Antibody Edits Against Malonate Decarboxylase Acyl Carrier Protein

The target is malonate decarboxylase acyl carrier protein from Pseudomonadota: MQTLSFRHKAKRRLSGKKDQAIIGVVASGNLEVLLERVLPETACEVDIATPLNGYDETWKAVVAEFVERTSPGGLRISINDGGARPDTVYLRLMQGSALMEAE

The starting antibody Fv, our first template, with each chain numbered sequentially: VH: EVQLVESGGGLVQPGRSLRLSCAASGFTINSLLLNWVRQAPGKGLEWVSGIRITNGKTSYADSVQGRFTISRDNGKNSLYLQMNSLRAEDTALYFCAKYLKPFGPDSVKAVWGQGTMVTVSS VL: QSELTQPRSVSGSPGQSVTISCTGSSSNTGRLKIVHWYQQHPGKAPKLLISGSSDRASGVPDRFSGSKSGNTASLTISGLQAEDEADYYCQSSVGDGDILVFGTGTDVTVL

In silico complex, binder last:
């Protein structure tokens, strides 16, 4: 098992009133994502546990794209990966941010 | 179908040790957040310890810091609580707990075990 | 360690509404973070009612609702029924979110 940690400065706080969202499950080809609004408004942290080694640059790229697209300021995001493909990872992150933005 | 079952409680003398187990069935215990919660007879709920998988961070209530150790074994689909230097005030029913969110728009569900009783008495 | 204060007891007649408050100390940020609510009947394990401050858990009726503002969270039970007689606990976190705290508990009585 590998762990990775990414810290980003977001352009703005992610909108919405929700303090927490969880989505997905740890299963083959899927991931569990927990989003917590616990950081300062421009801080974003993404912590990952994955069973696959050697995908550091892929994780870095997917997380960077998510941060650029959504500006998830204020969020600590935790990922428990079951070996998901990059588009599944991105989808779960986008779904999670949408849940956080809901009223 | 989904269950958590605690075991390992019993009557012990102060200063002794116990190891509690929490076995999961119908789902994988390997989850982002796992917690132990206790309830002394006639009292309220007290959080004891938690583990976060993404960095292996363990957290403890002040009352148990340095004496209790939380751990997990994914191969046995189980969560553990090692309790050392037990005191009378540790007497309680101990629960393990986890949140579930299945795929899709389903609501969050928390799964609790029935608890295992620990009595610390001379 | 921070505390979450709840009223010791609340009562109401069937069909009425009751509200349980959960107030944190101002020691950290002066603001509650993530708040969950649990129901516990005698001799039973706690049951999740509300997660993430306002989201009803699976199988929880519409008459249960949660809200949070600043340092106070509220659980409201509208249309009170006999089976709602139980203990209720809020739960939040302190520090960087990894230390959890339960409220002092509220005994709801249905008259």
């Amino acid at each position: 098992m590998q762990t990775l940690s990414f810290r980003h400065k977001a352009k703005r706080r992610l909108s919405g009133k929700k303090d927490q969202a969880i989505i997905g499950v740890v299963a083959s080809g899927n991931l569990e994502v927990l989003l917590e609004r616990v950081l300062p408004e421009t801080a974003c942290e993404v912590d990952i546990a994955t069973p696959l080694n050697g995908y550091d640059e892929t994780w870095k790229a997917v997380v960077a794209e998510f941060v650029e697209r959504t500006s998830p300021g204020g969020l600590r995001i935790s990922i428990n990966d079951g070996g998901a493909r990059p588009d599944t990872v991105y989808l779960r992150l986008m779904q999670g941010s949408a849940l956080m933005e809901a009223e | 179908e989904v269950q958590l079952v605690e075991s390992g409680g019993g009557l012990v003398q102060p200063g002794r040790s116990l190891r509690l187990s929490c076995a999961a069935s119908g789902f994988t215990i390997n989850s982002l957040l796992l917690n132990w919660v206790r309830q002394a007879p006639g009292k309220g709920l007290e959080w004891v310890s938690g583990i976060r998988i993404t960095n292996g961070k363990t957290s403890y209530a002040d009352s148990v810091q340095g004496r209790f150790t939380i751990s997990r074994d994914n191969g046995k689909n189980s969560l553990y609580l090692q309790m050392n230097s037990l005191r009378a005030e540790d007497t309680a029913l101990y629960f393990c707990a986890k949140y579930l969110k299945p795929f899709g728009p389903d609501s969050v569900k928390a799964v609790w075990g029935q608890g295992t009783m620990v009595t610390v008495s001379s | 360690q921070s505390e979450l204060t709840q009223p010791r007891s609340v009562s109401g007649s069937p069909g009425q509404s009751v509200t349980i408050s959960c107030t944190g100390s101002s020691s950290n940020t002066g603001r509650l973070k993530i708040v969950h609510w649990y129901q516990q009947h005698p001799g039973k394990a706690p049951k999740l009612l509300i997660s993430g401050s306002s989201d009803r858990a699976s199988g929880v009726p519409d008459r249960f609702s949660g809200s949070k503002s600043g340092n106070t969270a509220s659980l409201t039970i509208s249309g009170l029924q006999a089976e709602d007689e139980a203990d209720y606990y809020c739960q939040s976190s302190v520090g960087d979110g990894d230390i959890l705290v339960f409220g002092t508990g509220t005994d709801v009585t249905v008259l």

Every structure here is modeled, and every binding outcome is a prediction from that model, not a measurement.

1. What happens with heavy-chain T54R + light-chain D55Q? The pair is predicted to impair binding. In the template, heavy-chain Thr54 in CDR-H2 rests against target Asp47 and Ser78, while light-chain Asp55 in CDR-L2 forms a salt bridge with target Lys18. Neutral glutamine cannot keep that charge pair, which may contribute, but the mutant has no reliable pose to inspect.

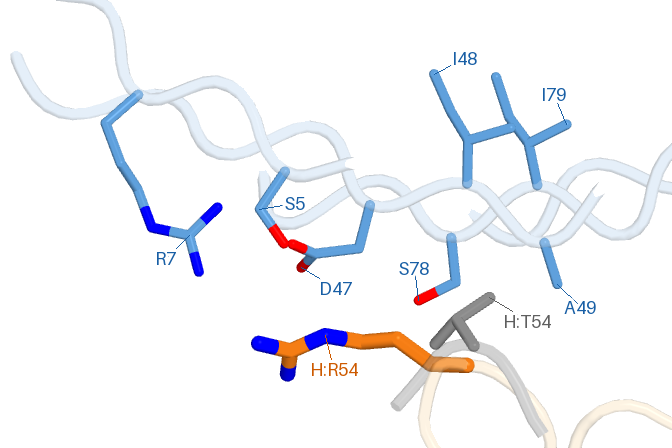
Heavy-chain T54R near target Asp47 and Ser78, with the old side chain gray, the new one orange and target residues blue. Here and below, any dashes link polar atoms that lie close in one sampled model; the description keeps to bonds found in a majority of the models.

2. How about heavy-chain T54L + light-chain K33Y? Predicted affinity decreases. Leucine replaces threonine's hydroxyl with hydrocarbon bulk beside the polar target Asp47 and Ser78. Tyrosine removes a CDR-L1 positive charge that grazes target Asp19 and Val38. Either could matter, though the mutant's placement is too uncertain to say.

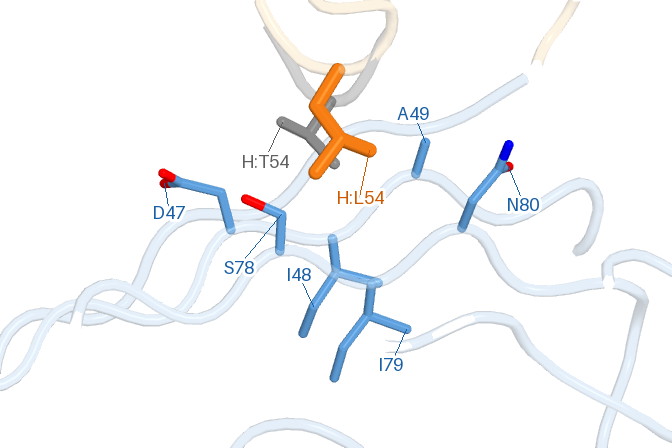
Heavy-chain T54L beside target Asp47, Ser78 and Asn80.

3. What do you expect from heavy-chain L32H + R52Q + light-chain H36N? This is a large predicted loss. Heavy-chain Leu32 in CDR-H1 nestles among target Glu32, Val33, Leu34, Ser78 and Asn80, and heavy-chain Arg52 in CDR-H2 pairs with target Glu36. Light-chain His36 in CDR-L1 only brushes target Gln20. The heavy-chain edits therefore seem the likelier causes, although no dependable pose emerges.

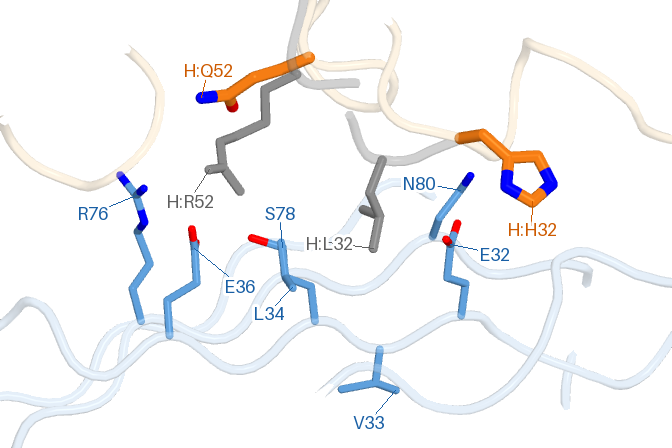
Heavy-chain L32H + R52Q laid onto the template's pose, near target Glu32, Leu34 and Glu36.

4. Where does heavy-chain R52Q + F103Q + light-chain K33H take us? The calculation disfavors it, and cannot place it reliably. Glutamine again removes the charge facing target Glu36, while CDR-H3 loses the Phe103 ring that lies against target Val25. Light-chain Lys33 has little contact to lose, but the effects cannot be separated.

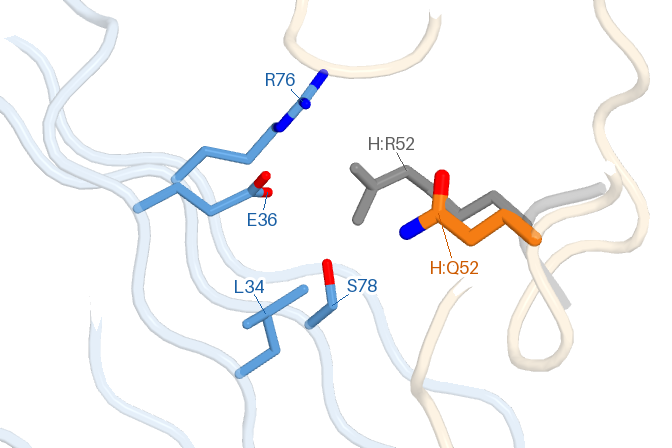
Heavy-chain R52Q laid onto the template's pose, near target Glu36, Arg76 and Ser78.

5. And heavy-chain N30T + R52Y? Predicted affinity is about unchanged, so the template stays. Heavy-chain Thr30 in CDR-H1 keeps the backbone hydrogen bond to target Asn80. Heavy-chain Tyr52 hydrogen-bonds to target Glu36 and leans on target Arg76, so relief of like-charge repulsion may offset the lost salt bridge. The pose also moves, breaking heavy-chain Leu32's backbone bond to target Glu32.

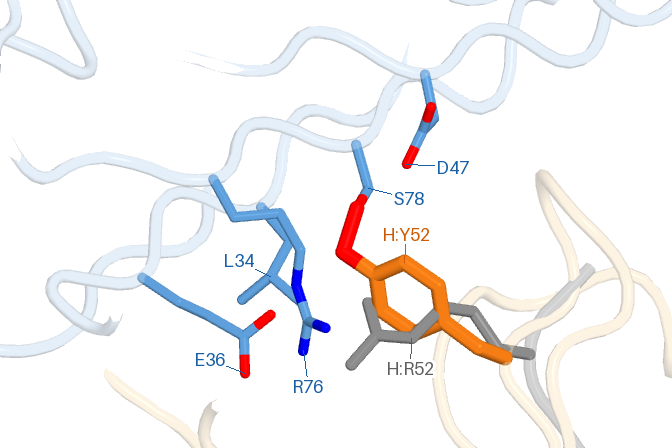
Heavy-chain R52Y with target Glu36, Arg76 and Ser78.

6. What follows from heavy-chain S31T + A110G? It is predicted to improve binding and becomes the template. Heavy-chain Thr31 in CDR-H1 retains serine's hydrogen bond to target Glu32 while adding a methyl group. Position 110 in CDR-H3 makes no lasting contact either way. Heavy-chain Thr54 now meets target Ile79, but the contacts offer no clear explanation.

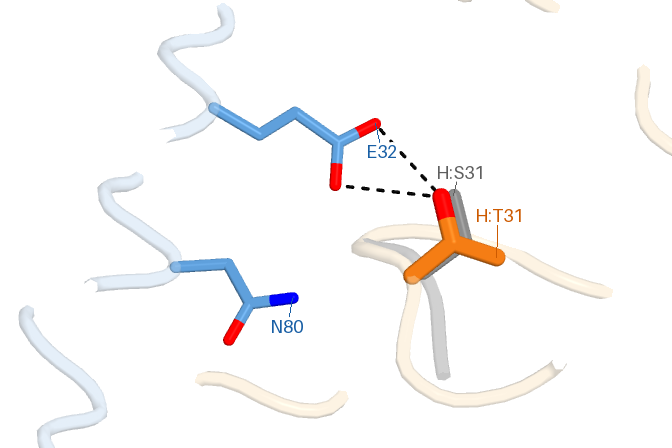
Heavy-chain S31T beside target Glu32 and Asn80.

7. How does heavy-chain L100Y + P102S fare? It brings a predicted loss. Neither original CDR-H3 residue engages the target steadily. Afterward, the tyrosine just skims target Ile22 and the serine remains unengaged, so the contacts leave this result unexplained.

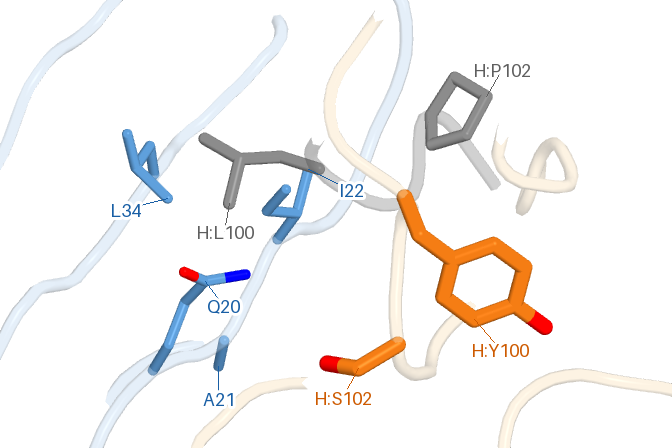
Heavy-chain L100Y + P102S near target Gln20, Ile22 and Leu34.

8. What of heavy-chain K101Q + P102L + D106G, in the same loop? Predicted affinity increases, and these edits carry forward. Heavy-chain position 101 gives up its contact with target Ile22, but the new Leu102 settles against target Ile23 and Gly24. Heavy-chain position 106 stays uninvolved. Leucine's nonpolar reach plausibly helps, though it is not tested alone.

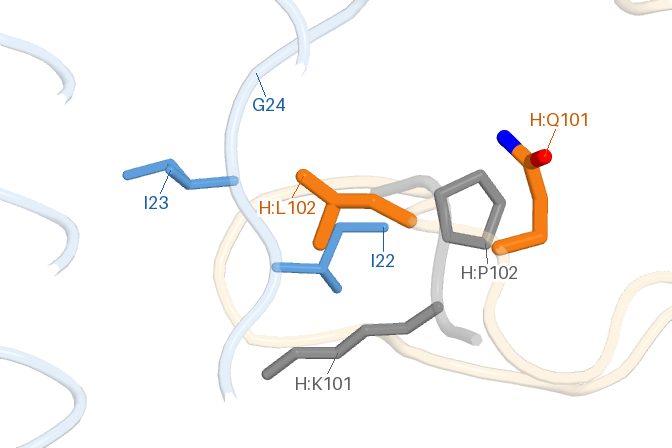
Heavy-chain K101Q + P102L beside target Ile22, Ile23 and Gly24.

9. Which way does light-chain I34Y + G97D go? Predicted affinity decreases sharply. Light-chain Ile34 in CDR-L1 fits among target Asp19, Gln20, Glu36 and Val38, whereas tyrosine retains only Asp19. The new Asp97 in CDR-L3 meets target Val38, where glycine lightly touched target Arg76. A large, flat ring may fit this site less well than branched isoleucine.

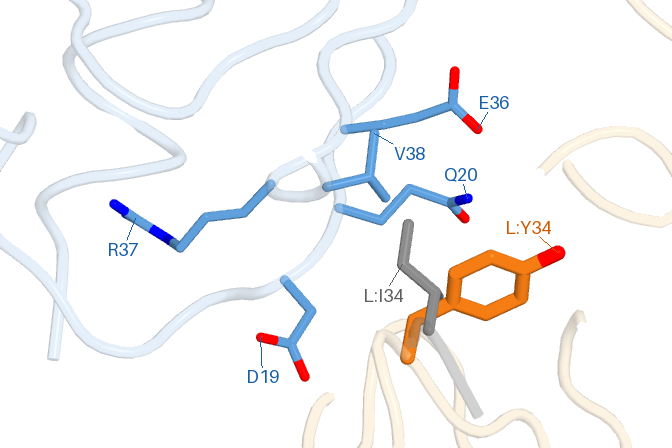
Light-chain I34Y among target Asp19, Gln20, Glu36 and Val38.

10. What is your guess for heavy-chain I53T + T54I + light-chain D98Y? It is disfavored by the calculation. In a shifted pose, heavy-chain position 53 lets go of target Asn80, while Ile54 leaves target Asp47 and picks up Ala49, Ile79 and Asn80. In CDR-L3, Tyr98 touches target Arg76 but cannot reproduce aspartate's salt bridge. The added packing apparently fails to cover the losses.

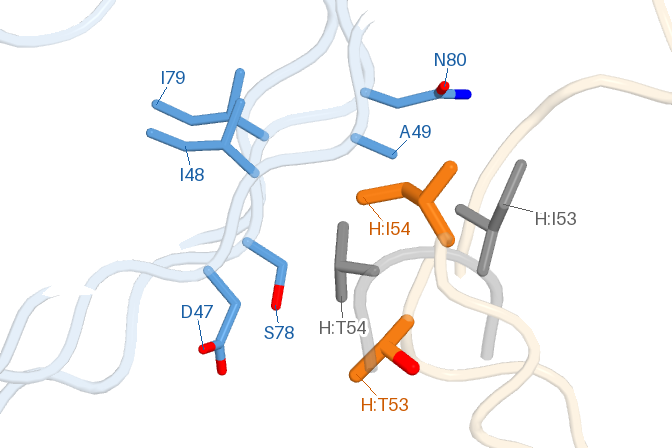
Heavy-chain I53T + T54I near target Asp47, Ala49 and Asn80.

11. How does heavy-chain T54H + light-chain G97E compare? It is predicted to impair binding. Heavy-chain His54 keeps threonine's packing and adds a backbone hydrogen bond with target Ala49, while light-chain Glu97 forms a salt bridge with target Arg76. Elsewhere, however, heavy-chain Leu100 and Leu102 release target Gln20 and Ile23 as their neighbors gain contacts. That rearrangement may outweigh the new bonds.

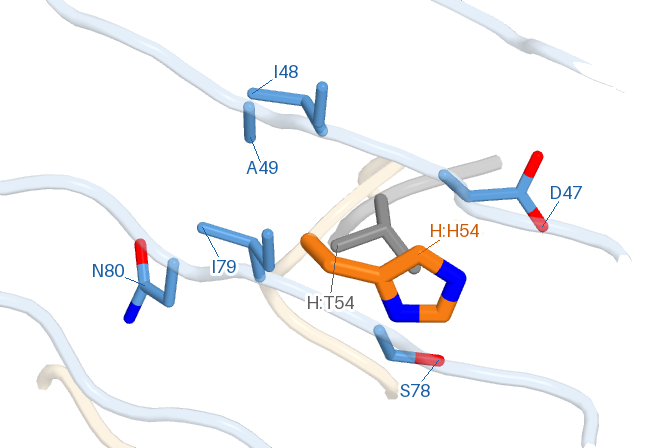
Heavy-chain T54H with target Asp47, Ala49 and Ser78.

12. What comes of heavy-chain T31S + light-chain T29I + I34L? The predicted loss is large. Heavy-chain Ser31 fails to keep the hydrogen bond to target Glu32 here, although it makes one in the starting design. Light-chain Leu34 loses target Gln20, and position 29 in the same loop has no persistent contact before or after. Since leucine and isoleucine are isomers, branching may matter.

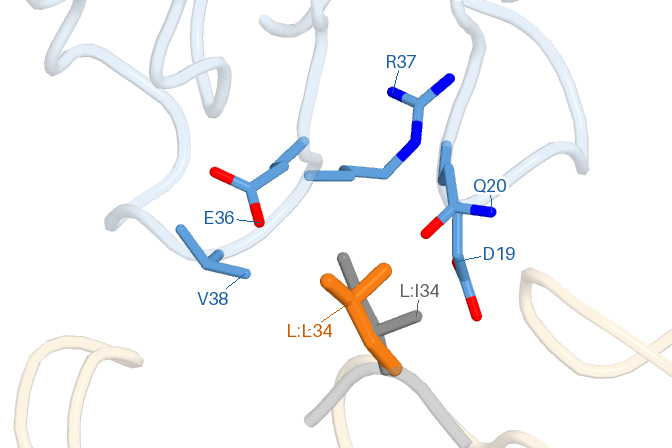
Light-chain I34L among target Asp19, Gln20, Glu36 and Val38.

13. And if we make heavy-chain I53L + light-chain K33R + D98Q? The calculation strongly disfavors it. Heavy-chain Leu53 keeps target Asn80 and adds Ala49, and light-chain Arg33, like lysine, only grazes target Asp19. Light-chain Gln98 trades the salt bridge to target Arg76 for a faint touch, making the missing charge the leading suspect.

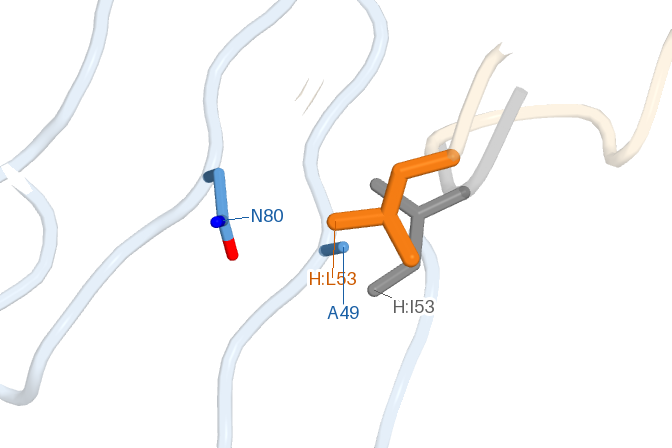
Heavy-chain I53L beside target Ala49 and Asn80.

14. What does heavy-chain L33I + light-chain G97E do? It gives a predicted gain and becomes the template. Heavy-chain Ile33 in CDR-H1 touches target Leu34 less than leucine does, and light-chain Glu97 this time finds no stable partner. Any benefit may be indirect, since heavy-chain Ile53 now reaches target Ala49 and heavy-chain Thr54 reaches target Ile48.

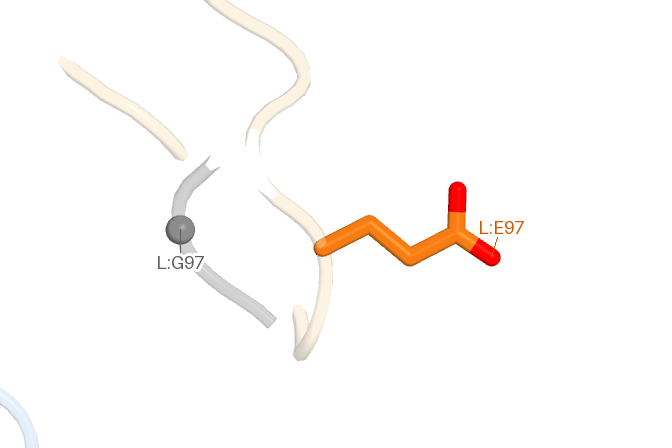
Light-chain G97E, with the old binder laid onto the new pose and no target residue close enough to draw.

15. How would you call heavy-chain I53Y + N55D + light-chain S53Y? Predicted affinity decreases steeply, and the pose is unresolved. In the template, heavy-chain Ile53 sits against target Met1, Ala49 and Asn80, and its neighbor Asn55 hydrogen-bonds to target Asp47. Light-chain Ser53 in CDR-L2 bonds to target Asp19. The new aspartate could repel target Asp47, and either tyrosine could crowd its site.

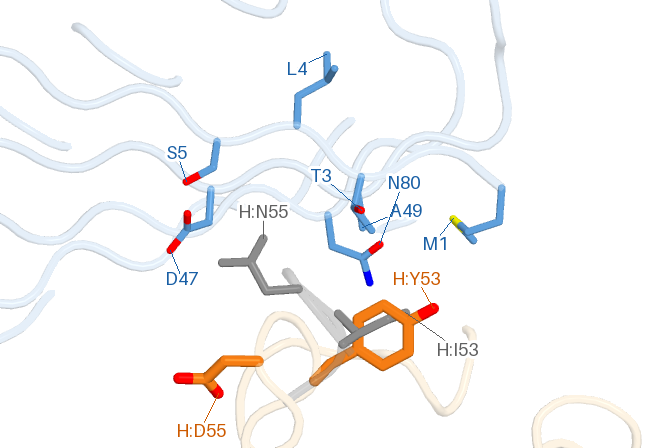
Heavy-chain I53Y + N55D near target Met1, Asp47, Ala49 and Asn80.

16. What about light-chain I34T + G52F? It is predicted to impair binding greatly. The smaller Thr34 keeps only target Gln20 of isoleucine's partners. In CDR-L2, where glycine skims target Asp19 and Gln20, Phe52 covers target Gln20, Ala21 and Ile22. The antibody shifts, putting heavy-chain Lys57 near target Arg76 and light-chain Asp98 near target Glu36. Lost packing and these like-charge encounters may both contribute.

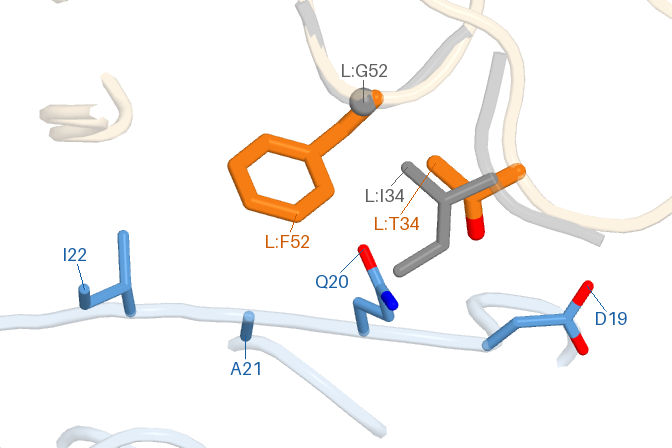
Light-chain I34T + G52F near target Asp19, Gln20 and Ile22, with the old binder laid onto the new pose.

The best design is mutant 14, a large predicted gain over the start, carrying heavy-chain S31T + L33I + K101Q + P102L + D106G + A110G + light-chain G97E: VH: EVQLVESGGGLVQPGRSLRLSCAASGFTINTLILNWVRQAPGKGLEWVSGIRITNGKTSYADSVQGRFTISRDNGKNSLYLQMNSLRAEDTALYFCAKYLQLFGPGSVKGVWGQGTMVTVSS VL: QSELTQPRSVSGSPGQSVTISCTGSSSNTGRLKIVHWYQQHPGKAPKLLISGSSDRASGVPDRFSGSKSGNTASLTISGLQAEDEADYYCQSSVGDEDILVFGTGTDVTVL

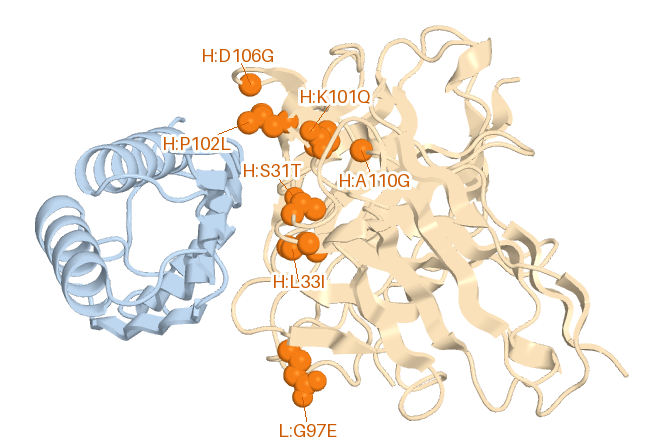
The final complex, with the target pale blue, the binder pale orange and side chains that differ from the start as orange spheres.

So what does this target want? Since every mutant combines edits, preferences at single positions remain inferences. For packing, the predictions favor branched aliphatic side chains: heavy-chain Leu32 against target Leu34 and its neighbors, heavy-chain Ile53 against target Ala49 and Asn80, heavy-chain Leu102 against target Ile22 and Ile23, and especially light-chain Ile34 among target Asp19, Gln20, Glu36 and Val38.

Around these, the favored model matches charges. Heavy-chain Arg52 and Lys98 meet target Glu36 and Glu32, although tyrosine appears tolerable at position 52. Light-chain Asp55, Lys68 and Asp98 meet target Lys18, Asp19 and Arg76. Small polar residues supply hydrogen bonds, with heavy-chain Thr31 and Asn55 reaching target Glu32 and Asp47, and light-chain Ser53 reaching target Asp19.

The predictions disfavor mutants that replace light-chain Ile34 or heavy-chain Ile53, neutralize light-chain Asp98, enlarge heavy-chain Thr54 or put glutamine at heavy-chain position 52. They favor preserving that arrangement while adjusting the residues around it.